Q: How does a binder grip a site made of small hydrophobic side chains and glycines, bordered by arginines and glutamates? The target is the bacterial sulfur carrier protein ThiS.

Target sequence: MTGGPTFSLNGERRPWTEVTVSVLLSDAGVDAARGGVAVARNGEVVPRPRWDQTAVQPDDRIEIVHIVRGG

Starting minibinder: QERYDPRTEVVIDLADRKRRSKRVGGISYPGNSDLFLFRVRKDATVRFALEGASASARETVEELPPDPDEPDYVYIAVLVRDAAAARLRVTVQ

In silico complex, binder last:
Amino acid sequence: MTGGPTFSLNGERRPWTEVTVSVLLSDAGVDAARGGVAVARNGEVVPRPRWDQTAVQPDDRIEIVHIVRGG
Amino acid sequence: QERYDPRTEVVIDLADRKRRSKRVGGISYPGNSDLFLFRVRKDATVRFALEGASASARETVEELPPDPDEPDYVYIAVLVRDAAAARLRVTVQ
Repeated sequence: MTGGPTFSLNGERRPWTEVTVSVLLSDAGVDAARGGVAVARNGEVVPRPRWDQTAVQPDDRIEIVHIVRGG
Repeated sequence: QERYDPRTEVVIDLADRKRRSKRVGGISYPGNSDLFLFRVRKDATVRFALEGASASARETVEELPPDPDEPDYVYIAVLVRDAAAARLRVTVQ
């Protein structure tokens, strides 16, 4: 399986799987219930109420910004 | 995880992609787009100005809900596009 579909996360290409923004955040270890998280898809901010219903598509450009809480 | 709490003013040089991704809780990515996250007091007045930008530059501002552990603060996401030669000025009052 060479050249399967991909998407970009924070400037790095990754194999695409059918996931929502919420699942992508969970896989990244980001607690979506806390503040300090922003997501953009293809140059547009995705508001938090839409994370559960926004499916990542092949060739999407996803940006996630979150505040890392130190010890 | 430093300096996402502007007290009065911060100026971000968008031409310096390395420095701006490390200093303001933002992520720089390929192309002319940057996403920044600011934490500010919920009763503050916050202004954003994109200085020196080309006519094609855009900014989108979205207020996000607070962290339950910090109910007196809100988060503001700012996405800037096509503004690589500009400065983003954030003013908190």

A: It has to fit the nonpolar surface while leaving the charged groups either water or a partner. All structures and binding changes here are computed predictions, not laboratory measurements.

Q: Binder Tyr75 touches target Gly35, Gly36 and Ile67 and hydrogen-bonds to Arg69, while binder Leu79 covers target Ala40 and Gly43 to Val45. Binder Ala77 grazes target Ala38, and binder Gly26 has no steady partner. Is the Gly26Ala, Tyr75Leu, Ala77Leu, Leu79Tyr mutant worse than the start?

A: Yes, it is predicted to be worse, with no reliable placement on the target. Lost tyrosine contacts or crowding could be responsible. The start remains the working design.

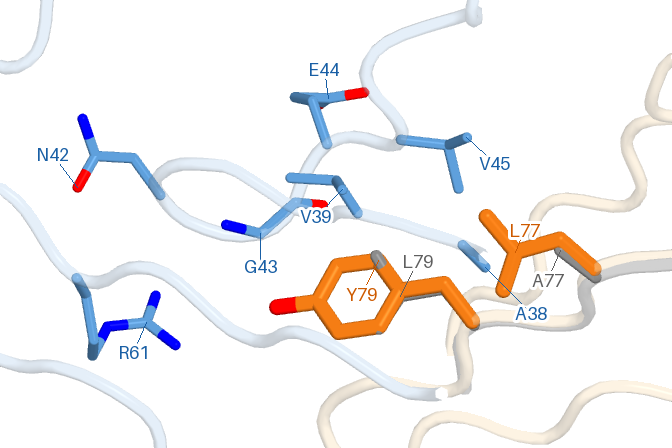
Leu79Tyr and Ala77Leu on the earlier pose near target Ala38 and Val45, with old side chains gray, new ones orange and target residues blue. Throughout, dashed lines are the polar contacts of just the one model drawn; only those that persist from model to model count as bonds in the text.

Q: Binder Leu37 rests against target Gly36, Val37, Val65 and Ile67. Should I worry about Leu37Ile?

A: Yes, binding is predicted to worsen, and the docking becomes uncertain. Moving the branch next to the backbone probably spoils the fit despite similar hydrophobicity.

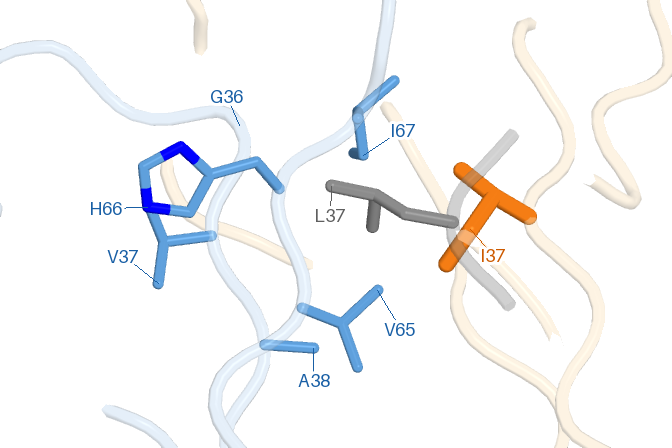
Leu37Ile beside target Gly36, Val65 and Ile67.

Q: Binder Tyr4 sits in a loop with no stable contact, and binder Arg81 touches target Gly43. Is binding preserved, improved or reduced by Tyr4Arg with Arg81Met?

A: Preserved, by prediction. Methionine only brushes target Gly43, suggesting that this contact matters little. Neither mutation is kept.

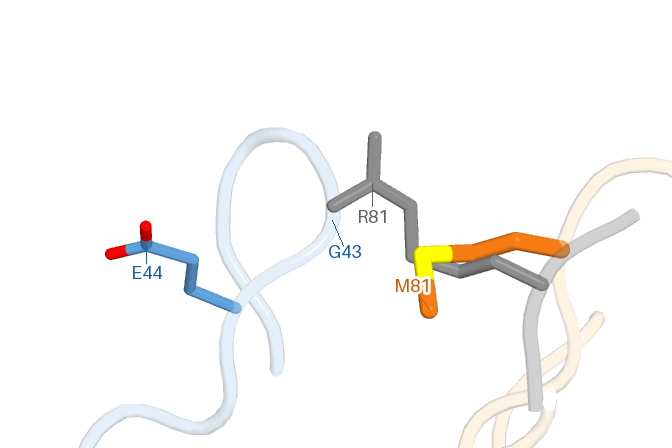
Arg81Met near target Gly43 and Glu44.

Q: Binder Ile27, on a strand, just reaches target Val65. Could Ile27Val boost binding?

A: No, predicted binding stays level. Valine meets target Ile67 while binder Leu79 loses target Val45, possibly an even trade. The working design is unchanged.

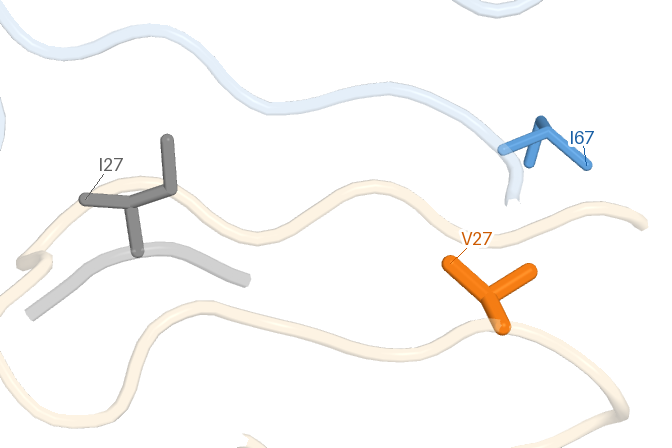
Ile27Val near target Ile67, with the old binder laid onto the new pose.

Q: In a binder loop, Asp67 and Asp69 form salt bridges to target Arg34, the former also to Arg69. Binder Pro68 grazes target Ala33 and Arg34, and binder Arg81 meets target Gly43. Is the Asp67Leu, Pro68Leu, Asp69Met, Arg81Phe mutant worse?

A: Yes, it is modelled as worse, with no convincing complex. Removing the acids facing the arginines is a plausible cause, though the mutations cannot be separated.

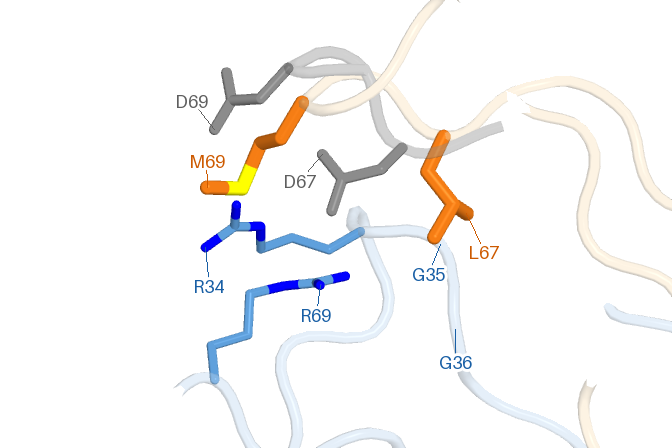
Asp67Leu and Asp69Met on the earlier pose, near target Arg34 and Arg69.

Q: Binder Pro30, in a strand, skims target Gly11. Might Pro30Val wreck binding?

A: No, predicted binding improves greatly, and this becomes the working design. The binder shifts, setting valine against target Val65, His66 and Ile67, and binder Asn32 hydrogen-bonds to target Asn10. Valine suits a strand and restores the backbone NH that proline lacks, so both geometry and packing may benefit.

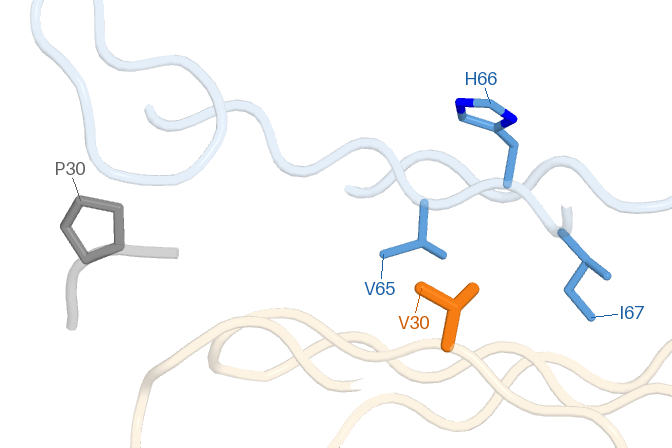
Pro30Val by target Val65, His66 and Ile67, with the old binder laid onto the new pose.

Q: Binder Arg39 lies against target Ile67. Does Arg39His preserve, improve or reduce binding?

A: It reduces predicted binding. Histidine hardly reaches that isoleucine, and binder Asp67 loses its packing against target Arg34. Arginine's long chain probably supplies useful reach, and it stays.

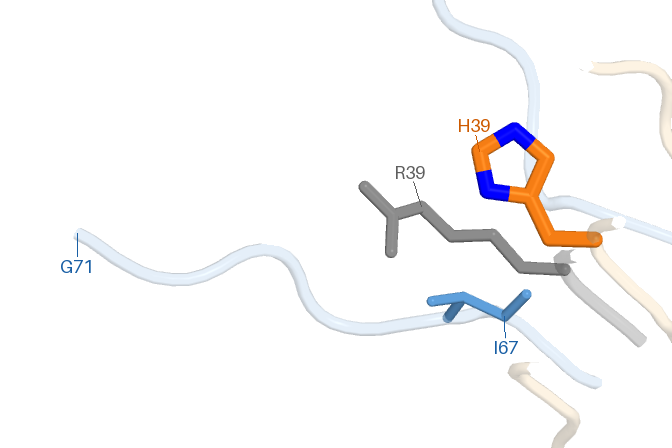
Arg39His near target Ile67 and Gly71.

Q: Binder Val30 covers target Val65 to Ile67, and binder Glu70 touches target Arg69. Could Val30Thr with Glu70Asp strengthen binding?

A: No, computed binding falls sharply. Threonine keeps valine's contacts, but aspartate has no steady partner, and binder Asp34 and Leu35 lose backbone hydrogen bonds to target Glu63. A hydroxyl on a nonpolar patch or the shorter acid could contribute.

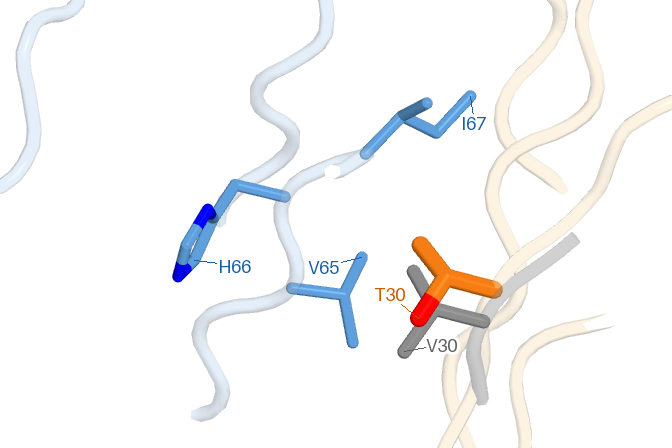
Val30Thr against target Val65, His66 and Ile67.

Q: Binder strand residues Gly31 and Ala77 lightly touch target Val65 and Ala38, respectively. Is the Gly31Tyr, Ala77Arg mutant worse than the working design?

A: Yes, far worse in the prediction, with no dependable binding arrangement. One or both positions may lack room for a large side chain.

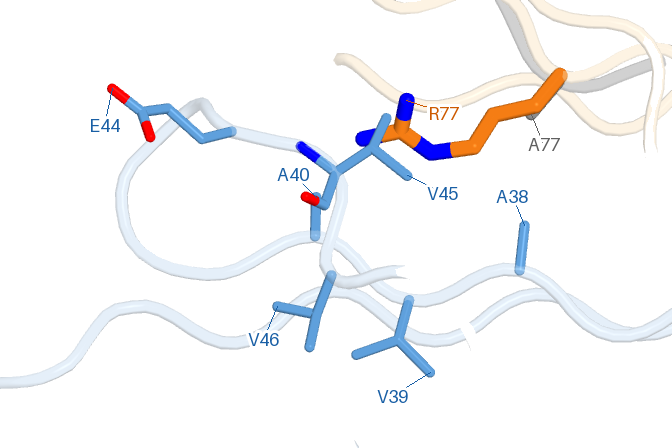
Ala77Arg on the earlier pose, near target Ala38, Ala40 and Val45.

Q: Should I worry about Val30Thr, Glu62Tyr, Tyr75Asp and Arg81Lys together? On the target, the valine covers Val65 to Ile67, the glutamate grazes Val45 and Pro47, the tyrosine contacts Gly35, Gly36, Ile67 and Arg69, and the arginine hydrogen-bonds to Gly43's backbone.

A: No, predicted binding is about the same, and the mutant is not adopted. Threonine keeps its neighbours, the new tyrosine meets target Val45, aspartate hydrogen-bonds to target Gly36's backbone, and lysine finds no lasting contact. Binder Thr30 is thus tolerable here, perhaps through compensation.

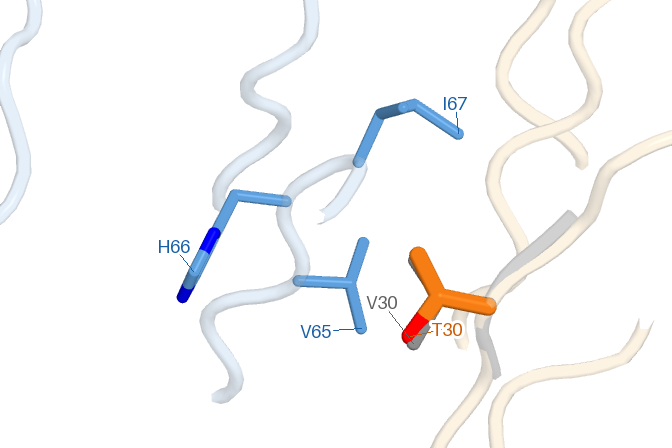
Val30Thr beside target Val65, His66 and Ile67.

Q: Binder Ser28 and Ser33 just brush target Ile67 and Glu63, respectively. Is binding preserved, improved or reduced after Ser28Glu with Ser33Gly?

A: Improved, as modelled, and both enter the working design. Glutamate lies against target Ile67, while glycine still only brushes Glu63. The longer side chain may explain the gain, which comes despite binder Leu35 losing its backbone hydrogen bond.

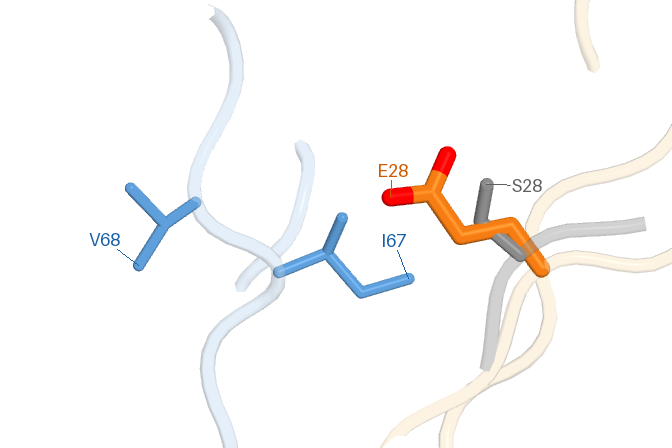
Ser28Glu near target Ile67 and Val68.

Q: Could Gly33Ser, Glu62Met, Pro65Glu and Leu79Val boost affinity? On the target, the glycine skims Glu63, the glutamate touches Val45, the loop proline has no steady partner, and the leucine covers Ala40, Glu44 and Val45.

A: Yes, predicted affinity rises, and all four are carried forward. Methionine spans target Val45 and Pro47, while glutamate hydrogen-bonds to target Arg48's backbone and touches Pro49. Valine meets target Gly43, serine still skims Glu63, and binder Leu35 regains its backbone bond. Better nonpolar coverage and the new polar anchor may share the credit.

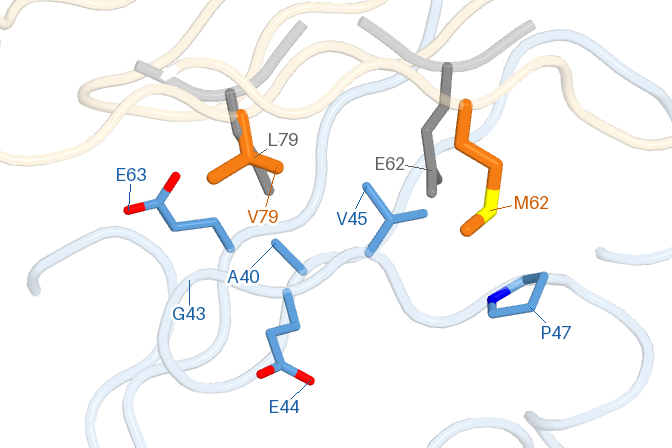
Leu79Val and Glu62Met near target Gly43, Val45 and Pro47.

Q: Binder Leu35 contacts target Ala38 to Ala40, Glu63 and Val65, and binder Gly31 grazes that valine. Binder Glu65 holds target Arg48 and Pro49, and binder Tyr75 covers target Gly35, Gly36 and Ile67. Is the Gly31Ile, Leu35Arg, Glu65Met, Tyr75Thr mutant worse?

A: Yes, it is predicted to be much worse and cannot be placed with confidence. Burying arginine's charge in the nonpolar centre is one likely problem among several.

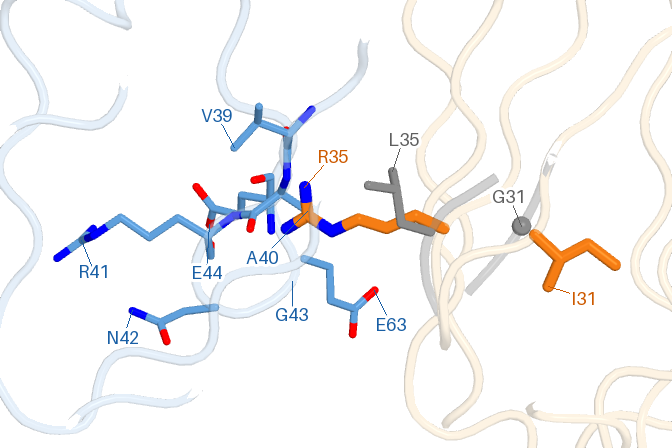
Leu35Arg and Gly31Ile on the earlier pose, near target Val39, Ala40 and Glu63.

Q: Given binder Glu65's contacts with target Arg48 and Pro49, should Glu65Phe alone concern me?

A: Yes, a large loss of binding is expected. Phenylalanine only skims target Gly35 to Val37 and Arg48. Its ring cannot make the hydrogen bond, which suggests that this polar anchor matters.

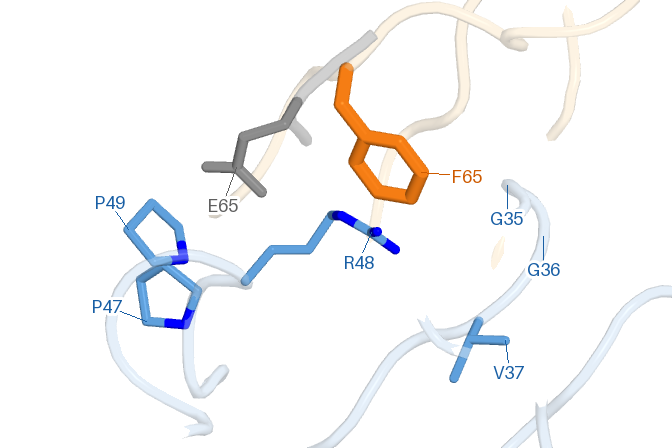
Glu65Phe near target Gly36, Arg48 and Pro49.

Q: How does binding fare after Asn32Phe, Leu37Val, Glu65Leu and Asp67Glu? On the target, the asparagine hydrogen-bonds to Asn10, the leucine covers Gly36 to Ala38, Val65 and Ile67, the glutamate holds Arg48 and Pro49, and the aspartate engages Arg34 and Gly35.

A: It is predicted to be reduced. Phenylalanine and the new leucine touch target Asn10 and Arg48, respectively, without hydrogen bonds. Valine loses target Val37, while the new glutamate keeps aspartate's contacts. The missing bonds and thinner packing are plausible causes.

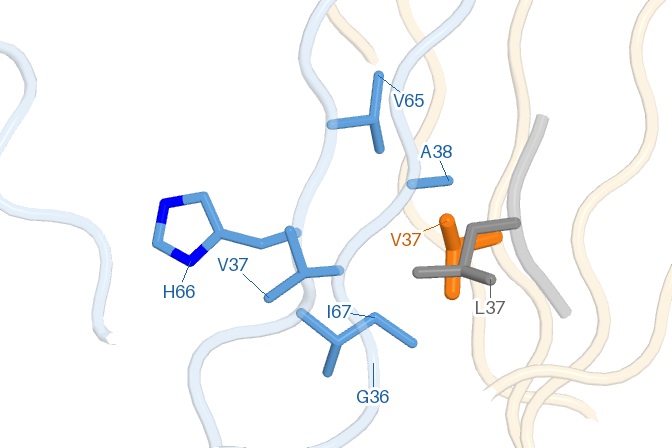
Leu37Val beside target Val37, Ala38, Val65 and Ile67.

Q: Binder Glu28 leans on target Ile67, and binder Ala77 now touches target Val45. Could Glu28Ser with Ala77Met tighten binding?

A: No, modelled binding drops steeply. Serine scarcely reaches the isoleucine, methionine contacts target Ala38 and Val45, and binder Glu65 loses target Pro49. Lost reach or a methionine wedging the surfaces apart could explain it.

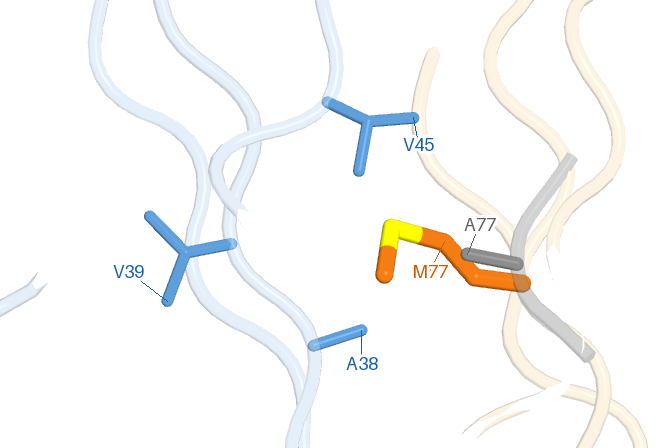
Ala77Met near target Ala38, Val39 and Val45.

Q: Binder Asp69 forms a salt bridge with target Arg34. Is the Asp69Glu mutant worse?

A: No, it is predicted to be equivalent. Glutamate keeps the bridge and adds packing on that arginine, so charge seems to matter more than length. Aspartate stays.

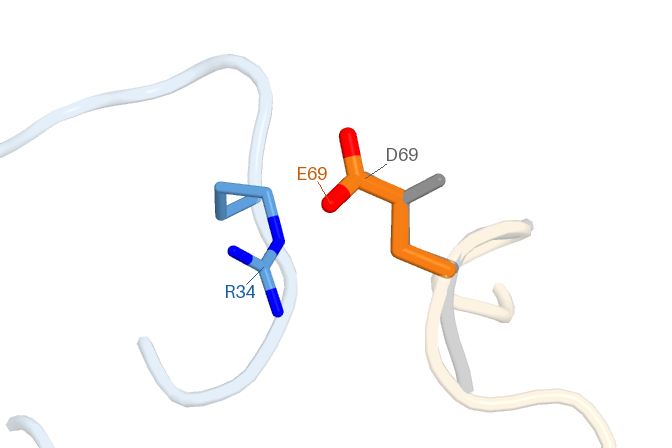
Asp69Glu beside target Arg34.

Q: Which design is best overall?

A: The one carrying Ser28Glu, Pro30Val, Glu62Met, Pro65Glu and Leu79Val. It is predicted to bind far better than the start, with a confidently modelled interface.

Final sequence: QERYDPRTEVVIDLADRKRRSKRVGGIEYVGNSDLFLFRVRKDATVRFALEGASASARETVMELEPDPDEPDYVYIAVVVRDAAAARLRVTVQ

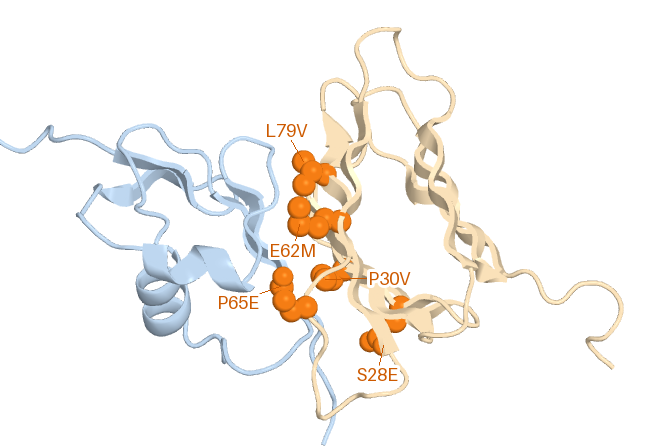
The final complex, with the target pale blue, the binder pale orange and side chains that differ from the start as orange spheres.

Q: What does this target want from a binder?

A: The predictions favor a closely fitted nonpolar centre, with binder Val30, Leu35 and Leu37 covering the target around Ala38 and Val65 to Ile67. Valine at position 30 gives the clearest single gain, and position 37 prefers leucine even to isoleucine. Binder Glu28, Arg39 and Tyr75 appear to offer useful reach toward target Ile67, while binder Met62 covers target Val45 and Pro47.

Around the rim they favor polar partners: binder Glu65 for target Arg48's backbone, binder Asn32 for target Asn10, and acids at binder positions 67 and 69 for target Arg34. Binder Asp34 pairs with target Arg61 and, like binder Leu35, makes a backbone hydrogen bond to target Glu63.

They disfavor a hydrophobic replacement for binder Glu65. On the weaker evidence of combined mutations, they also argue against bulk at binder positions 31 and 77, a positive charge at 35, and stripping the acids from the loop that faces target Arg34.